Biochemist: The target is the phytocyanin domain of early nodulin-like protein 16 from Arabidopsis thaliana: KRWTVGDNKFWNPNINYTIWAQDKHFYLDDWLYFVYERNQYNVIEVNETNYISCNPNNPIANWSRGAGRDLVHLNVTRHYYLISGNGGGCYGGMKLAVLVEK

The starting design is a nanobody, numbered sequentially along its chain: EVQLLESGGGEVQPGGSLRLSCAASGFTFSSNVMSWYRQAPGKQREWVSVIPPDGTTYYAESVKGRFTISRDNAKNTLYLQMSSLRAEDTAVYYCARYIPGGLGGNPYSWGQGTLVTVKP

Co-folded model of the target and the binder:
Amino acid sequence: KRWTVGDNKFWNPNINYTIWAQDKHFYLDDWLYFVYERNQYNVIEVNETNYISCNPNNPIANWSRGAGRDLVHLNVTRHYYLISGNGGGCYGGMKLAVLVEK
Amino acid sequence: EVQLLESGGGEVQPGGSLRLSCAASGFTFSSNVMSWYRQAPGKQREWVSVIPPDGTTYYAESVKGRFTISRDNAKNTLYLQMSSLRAEDTAVYYCARYIPGGLGGNPYSWGQGTLVTVKP
Repeated sequence: KRWTVGDNKFWNPNINYTIWAQDKHFYLDDWLYFVYERNQYNVIEVNETNYISCNPNNPIANWSRGAGRDLVHLNVTRHYYLISGNGGGCYGGMKLAVLVEK
Repeated sequence: EVQLLESGGGEVQPGGSLRLSCAASGFTFSSNVMSWYRQAPGKQREWVSVIPPDGTTYYAESVKGRFTISRDNAKNTLYLQMSSLRAEDTAVYYCARYIPGGLGGNPYSWGQGTLVTVKP
């Protein structure tokens, strides 16, 4: 299954992605689809500590390809922590935590 | 007890400038990420700007180039210099302290707000 993060609000500040995610179940080989204004934000995967602090340094992965339409493959049964490391967006709410179920 | 007290709001004509201040107490100001949010009538509160302890500044796209966030750690004071103000900037502006690990999806504590009105 492919999930459009934020539905029709996409990946932007001032959206509560914890609420967006709380009624969903994410399974192995699902995809997260991020849509945003290119060059304004990005999509990086970080550890839990850096997710909590909105620290973009030393990310686990950079999922951004430059077009503002990025796909994250949920290929491991673990927590994934995604933030915007650009534009201060994480402090404005651009952060998402998902737990991938088997 | 944590206190955040905003001041400097008022009426201004389009294109005008205002400087907002936020006096902080009850926590170690210099080690905290501080933000400005705003809430226009009938709208949800929205992020405007943030300044972490390292002094890096970030802005919402709608205010970039017009607003400048700053902090004075010796005075425990957060500032927002607003210029080129527009009618859509009319809102109550809130000083906010980022609280990592907060529950309920809102990681900030808030001041009481200061009203900025940009005349049509």

How does it sit?

Structural biologist: The structures and outcomes here are all computed, not measured. The nanobody gathers around target Tyr91, touching it with Val33, Val50, Pro52 and Tyr98 and hydrogen bonding to its backbone through Tyr37 and Tyr108. Nearby, framework Trp47 covers target Pro13, Gly88 and Gly92, and CDR2 Tyr58 lies against target Gly87 and Gly88.

Biochemist: What does Gly105Leu/Tyr108Glu do in CDR3?

Structural biologist: Gly105 grazes target Asn16, while Tyr108 bonds to the target's Tyr91 backbone. Predicted affinity falls, so the starting design remains the template, the best design so far. Neither new residue holds a steady contact, and the nanobody shifts. Losing the tyrosine's bond may be responsible, but the substitutions cannot be separated here.

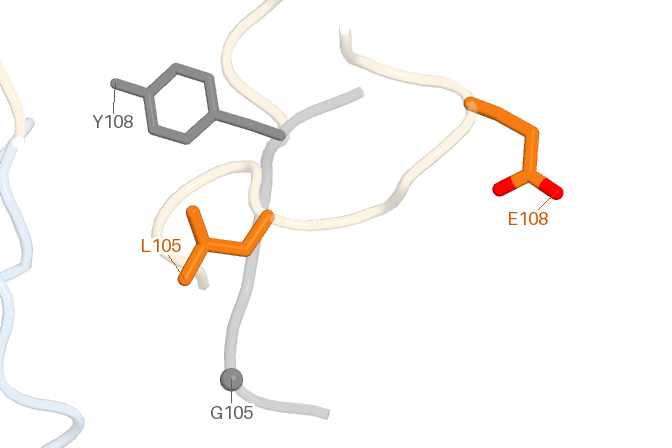
Gly105Leu/Tyr108Glu is overlaid on the new pose, with old side chains gray, new ones orange and no target residue, otherwise blue, close enough to draw. Only one of the repeated predictions is pictured each time, with dashes for its possible hydrogen bonds; some don't hold up in repeat predictions, and the text doesn't count them.

Biochemist: And Tyr58Leu in CDR2?

Structural biologist: Tyr58 rests on target Gly87 and Gly88. This variant is expected to be a much weaker binder. No reliable pose emerges, so its contacts are unknown. Glycines leave their backbone exposed, and a flat ring probably covers that surface better than branched leucine.

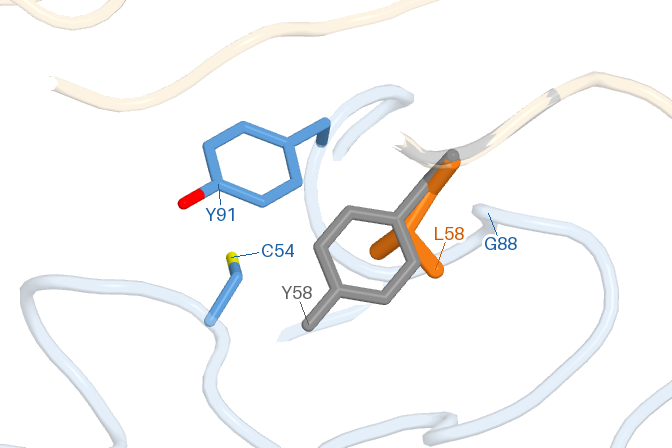
Tyr58Leu is overlaid on the new pose beside target Cys54, Gly88 and Tyr91.

Biochemist: What about Val50Leu?

Structural biologist: Val50, also in CDR2, sits against target Tyr91. Predicted binding is sharply reduced, again without a trustworthy pose. Leucine is just as nonpolar but longer, so it may crowd the space that the target's ring occupies.

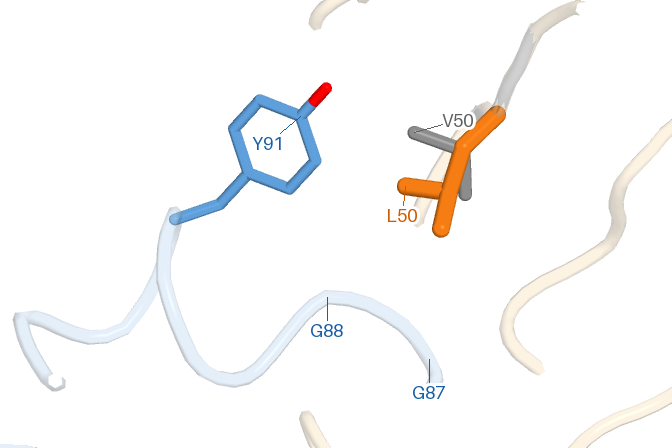
Val50Leu is overlaid on the new pose with target Gly87, Gly88 and Tyr91.

Biochemist: How does Gly104Asp fare?

Structural biologist: This CDR3 glycine only brushes target Asn16. Predicted affinity rises, and the variant becomes the template. Aspartate itself just grazes target Thr18, but neighbouring binder Leu103 gains contact with target Glu48 and Tyr81. The benefit may be indirect, with a less flexible residue settling the loop.

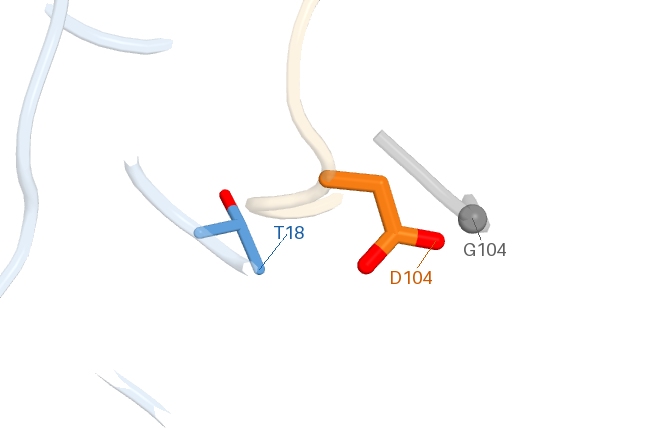
Gly104Asp is overlaid on the new pose near target Thr18.

Biochemist: What happens with Gly102Met, in the same loop?

Structural biologist: Gly102 lightly touches target Ile52. With methionine, predicted binding is reduced. The side chain gets no better hold on that isoleucine, while binder Leu103 loses its contacts with target Glu48 and Tyr51, including a hydrogen bond from its backbone. The added bulk seems to displace the neighbour.

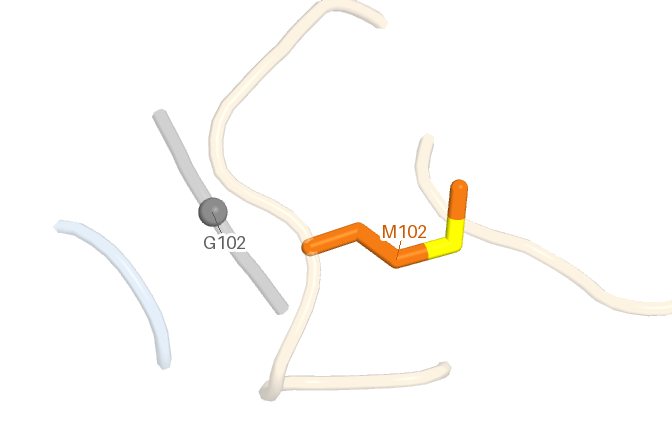
Gly102Met is shown with no target residue close enough to draw.

Biochemist: And Gly101Glu, one position earlier?

Structural biologist: Gly101 also skims target Ile52. The variant is expected to be a stronger binder, so Glu101 joins Asp104 in the template. Glutamate still only skims the isoleucine, and binder Leu103 loses contact with target Glu48, so the contacts do not explain the gain.

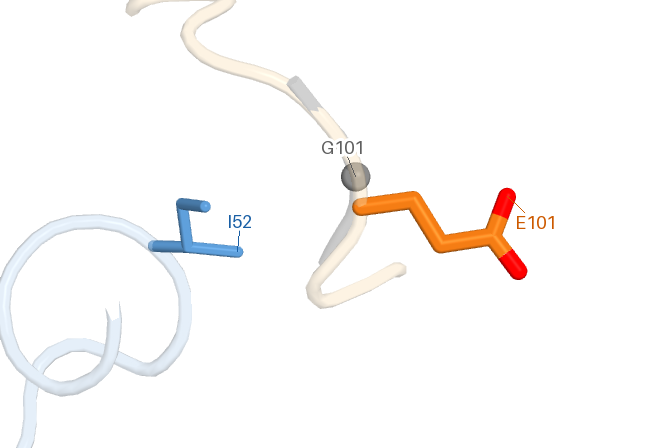
Gly101Glu is shown beside target Ile52.

Biochemist: What does Gly102Trp do on that template?

Structural biologist: Gly102 still has its faint contact with target Ile52. Predicted affinity falls. Tryptophan finds no steady partner, and although binder Asp104 gains a hydrogen bond to target Asn16, binder Leu103 leaves target Tyr51 and Ile52. The loop may need glycine's small size or backbone freedom here.

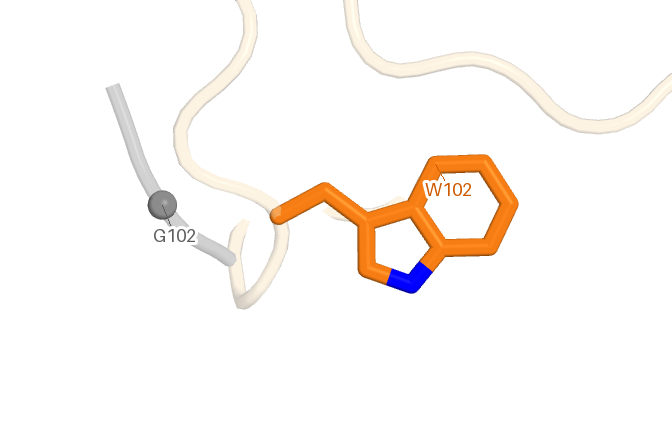
Gly102Trp is overlaid on the new pose, with no target residue near enough to draw.

Biochemist: How about Tyr108Ile?

Structural biologist: Binder Tyr108 now both leans on target Tyr91 and hydrogen bonds to its backbone. Predicted binding is greatly reduced, and no dependable pose remains. Isoleucine has neither the hydroxyl nor the reach of tyrosine, which probably costs an anchor at the centre of the site.

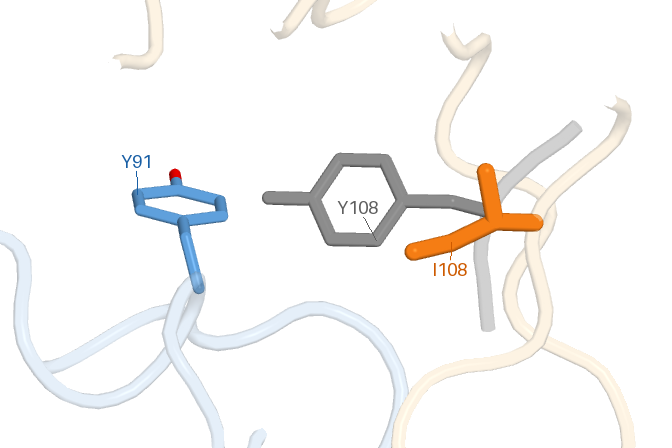
Tyr108Ile is shown with target Tyr91.

Biochemist: What about a polar residue in CDR2, with Tyr58Gln?

Structural biologist: The ring being replaced covers target Gly87 and Gly88. Predicted affinity falls steeply. Glutamine touches both glycines and even hydrogen bonds to the Gly88 backbone, but binder Tyr37 loses its bond to target Tyr91. Together with the leucine result, this suggests that the ring helps seat the wider interface.

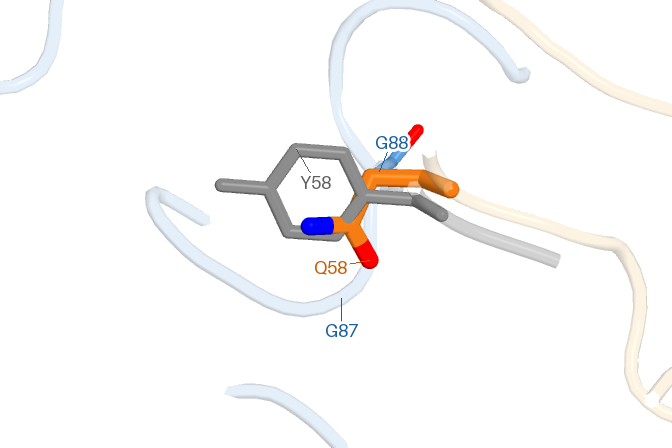
Tyr58Gln is shown against target Gly87 and Gly88.

Biochemist: What comes of Thr56Lys/Gly105Thr?

Structural biologist: Thr56 in CDR2 has no steady contact, and Gly105 just brushes target Thr18, Gly93 and Lys95. Predicted binding is improved, and both substitutions enter the template. Lys56 finds no lasting partner either, whereas Thr105 settles against target Lys95. That contact is a plausible contributor, though neither substitution is tested alone.

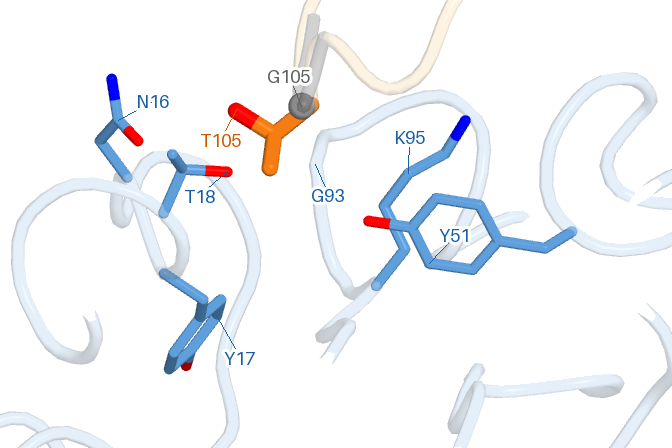
Gly105Thr is shown among target Asn16, Tyr17, Thr18, Tyr51, Gly93 and Lys95.

Biochemist: And if that threonine grows, in Thr105Tyr?

Structural biologist: Thr105 rests against target Lys95. Predicted binding is essentially unchanged, so the template keeps threonine. Tyrosine lies against target Ile15, Asn16 and Gly93 instead, apparently trading one patch for another of similar value.

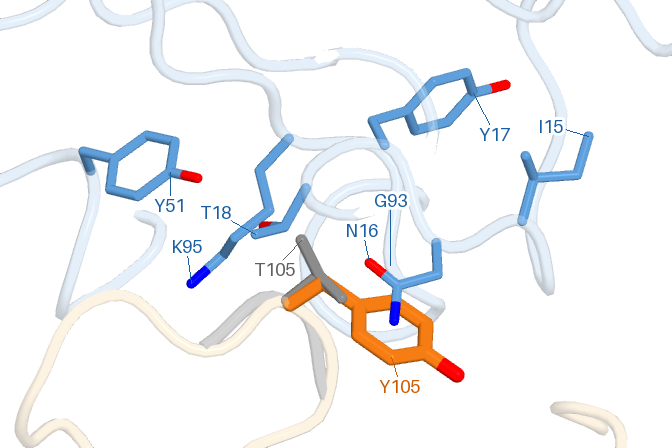
Thr105Tyr is shown with target residues including Ile15, Asn16, Gly93 and Lys95.

Biochemist: What does Pro100Trp/Asp104Glu do?

Structural biologist: In CDR3, Pro100 sits on target Ile52 and Ser53, and Asp104 now grazes target Lys95. A far weaker binder is expected. Tryptophan keeps proline's partners and glutamate makes only glancing contacts, while framework Gln44 loses its hydrogen bond to the target's Asn14 backbone. Proline's rigidity may matter to the loop, but either substitution could be responsible.

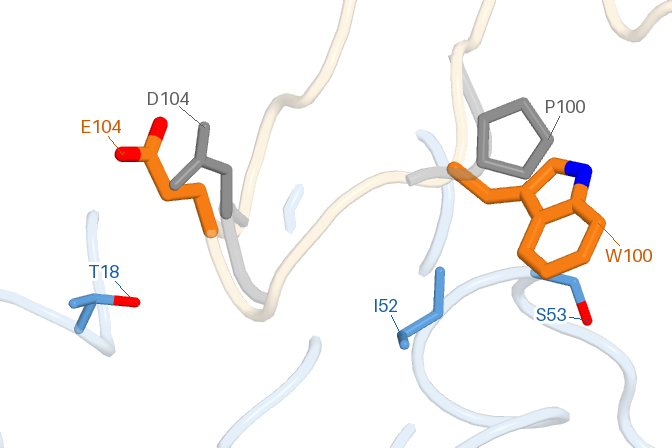
Pro100Trp/Asp104Glu is shown with target Thr18, Ile52 and Ser53.

Biochemist: How does Tyr98Val turn out?

Structural biologist: Tyr98 in CDR3 contacts target Ser53, Cys54 and Tyr91, and hydrogen bonds to the target's Lys95 and Ile52 backbone. Predicted affinity falls a long way. Valine scarcely reaches Tyr91, the pose shifts, and binder Pro100 comes off target Ile52 and Ser53. The loss could reflect the missing ring, the missing hydrogen bonds or both.

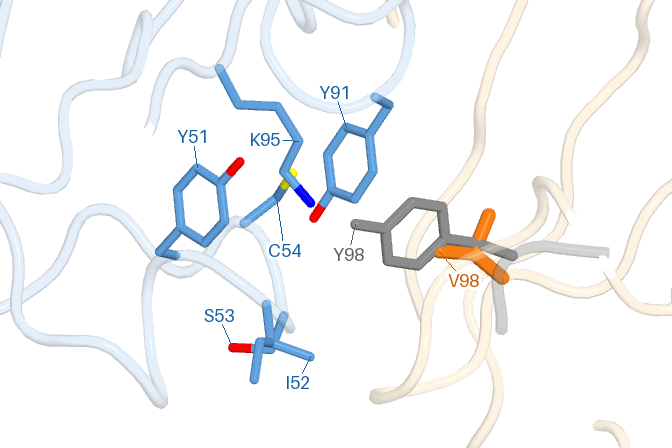
Tyr98Val is shown with target Tyr51, Ile52, Ser53, Cys54, Tyr91 and Lys95.

Biochemist: And Tyr98Phe, which removes only the hydroxyl?

Structural biologist: That tests the tyrosine's bonds to target Ile52 and Lys95. Predicted binding is about the same, and the template retains tyrosine. Phenylalanine loses both bonds but still fits against target Ser53, Cys54 and Tyr91. Set beside valine, this implies that the ring does most of the work. The bonds may only repay the cost of taking the hydroxyl out of water.

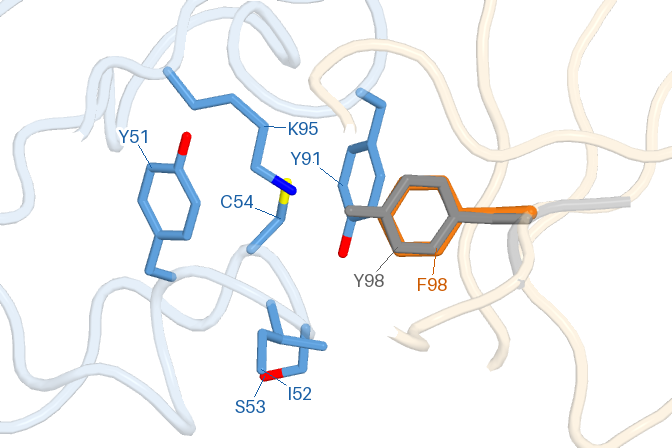
Tyr98Phe is shown with target Tyr51, Ile52, Ser53, Cys54, Tyr91 and Lys95.

Biochemist: What does Tyr108Ile do now that the template has Lys56 and Thr105?

Structural biologist: Tyr108 still touches target Tyr91 and bonds to its backbone. Once more, predicted binding is severely reduced. Isoleucine makes no lasting contact. Other CDR3 residues gain some, but the framework loses the bonds from Tyr37 to target Tyr91 and from Gln44 to target Asn14. Tyr108 therefore seems to help hold the framework in place too.

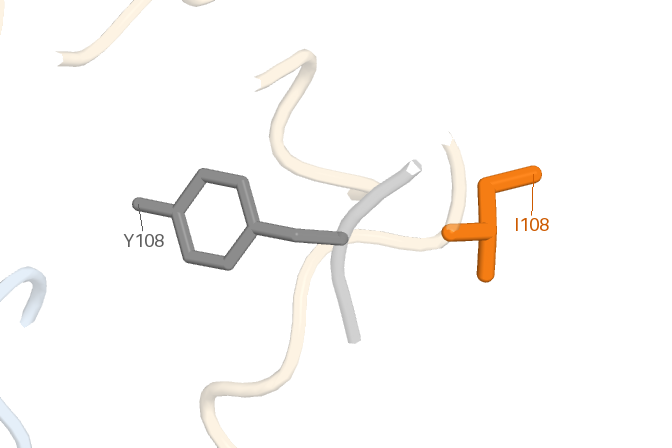
Tyr108Ile is overlaid on the new pose, with no target residue close enough to draw.

Biochemist: What about Leu103Trp?

Structural biologist: Leu103 lies against Tyr51 and Ile52 on a target helix. The variant is expected to be a weaker binder. Tryptophan spreads over target Glu48, Tyr51, Tyr81 and Ala97, but leaves Ile52, and binder Tyr98 and Pro100 both lose target Ser53. Fitting the large ring probably disturbs the rest of the loop.

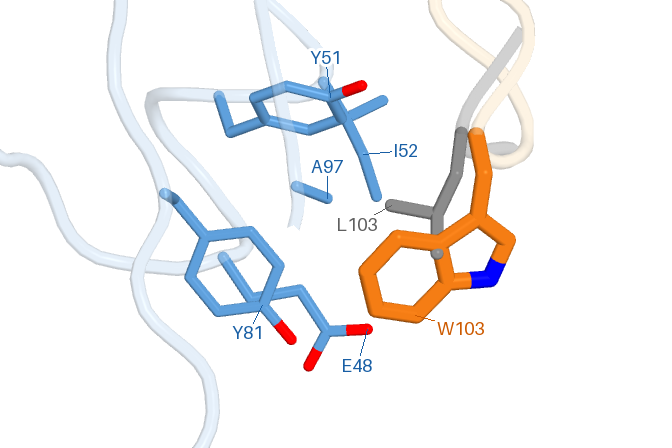
Leu103Trp is shown with target Glu48, Tyr51, Ile52, Tyr81 and Ala97.

Biochemist: And Leu103Met?

Structural biologist: The leucine's partners are again target Tyr51 and Ile52. Predicted affinity holds roughly level, so leucine stays. Methionine keeps both and adds target Glu48 and Tyr81. A flexible nonpolar chain seems to fit where tryptophan is awkward, though the extra contacts bring no clear benefit.

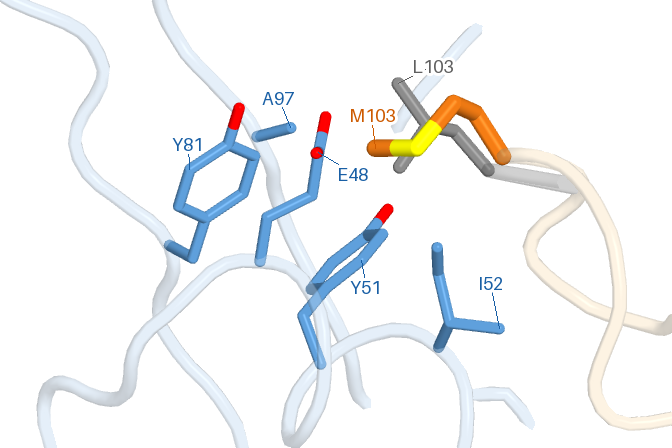
Leu103Met is shown with target Glu48, Tyr51, Ile52, Tyr81 and Ala97.

Biochemist: How does Gly102Met behave on the current template?

Structural biologist: Gly102 still just brushes target Ile52. Predicted affinity falls here too. This time methionine does lie against target Glu48 and Ile52, and binder Asp104 hydrogen bonds to target Thr18 and Tyr51. However, binder Leu103 loses target Tyr51 and Ile52, which apparently outweighs those gains.

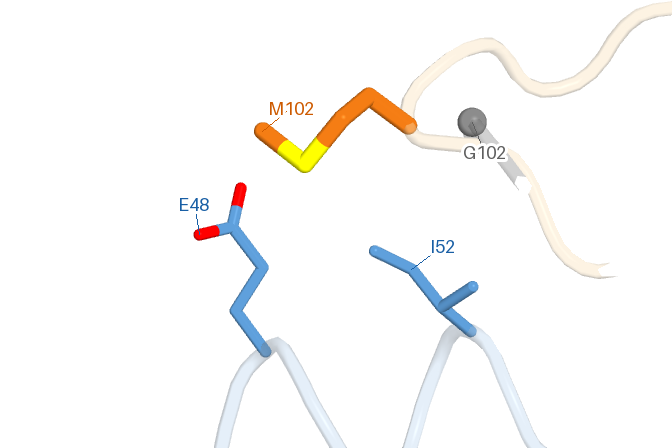
Gly102Met is shown beside target Glu48 and Ile52.

Biochemist: And Gly102Ile?

Structural biologist: It replaces the same glycine at the edge of target Ile52. Predicted binding is greatly reduced. The new side chain has no steady contact, binder Leu103 loses target Tyr51, and binder Glu61 comes near the like-charged target Glu37. Branching close to the backbone may restrict this loop even more than methionine or tryptophan does.

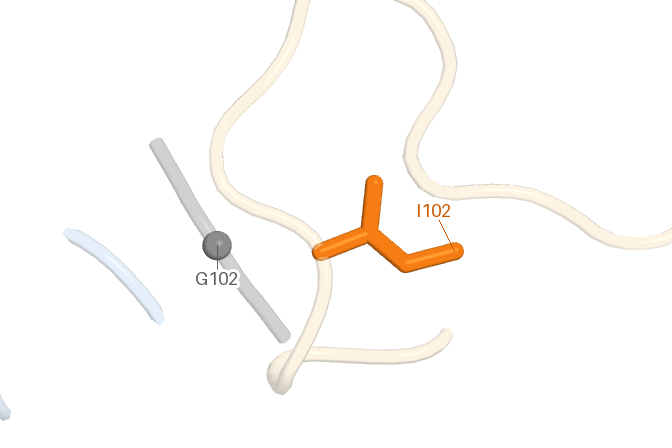
Gly102Ile is shown with no target residue near enough to draw.

Biochemist: Which design comes out best overall?

Structural biologist: The template carrying Thr56Lys/Gly101Glu/Gly104Asp/Gly105Thr. It is expected to be a much stronger binder than the starting design, and its interface is confidently predicted. Its sequence is: EVQLLESGGGEVQPGGSLRLSCAASGFTFSSNVMSWYRQAPGKQREWVSVIPPDGKTYYAESVKGRFTISRDNAKNTLYLQMSSLRAEDTAVYYCARYIPEGLDTNPYSWGQGTLVTVKP

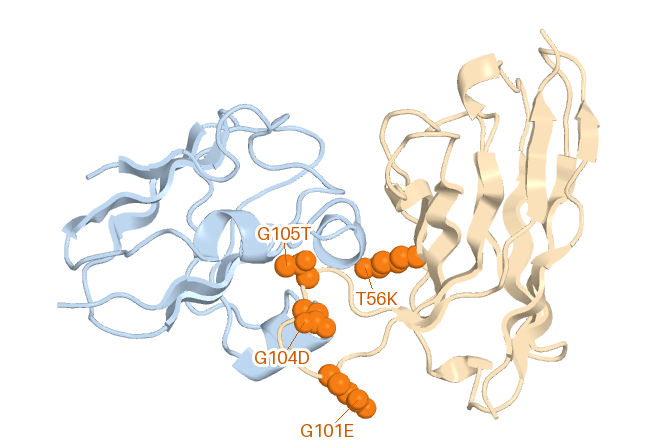
The whole final complex is shown with the target pale blue, the binder pale orange and the side chains that differ from the start as orange spheres.

Biochemist: So what does this target want from a binder?

Structural biologist: The predictions favor a close fit around target Tyr91, with compact binder Val33 and Val50 against it, Tyr37 and Tyr108 bonding to its backbone, and an aromatic ring, tyrosine or phenylalanine, at position 98. Binder Trp47 and Tyr58 cover the adjoining glycine-rich surface, while Pro100 and a leucine or methionine at 103 hold the helix around target Ile52.

At the margin, they favor glutamate at binder position 101 and aspartate at 104 over glycine, and accept threonine or tyrosine at 105. They argue against lengthening Val50, removing the rings at 58, 98 or 108, putting tryptophan at 103, or giving Gly102 a bulky side chain. Extra contacts appear to be worth little when they displace the ones that already seat the nanobody.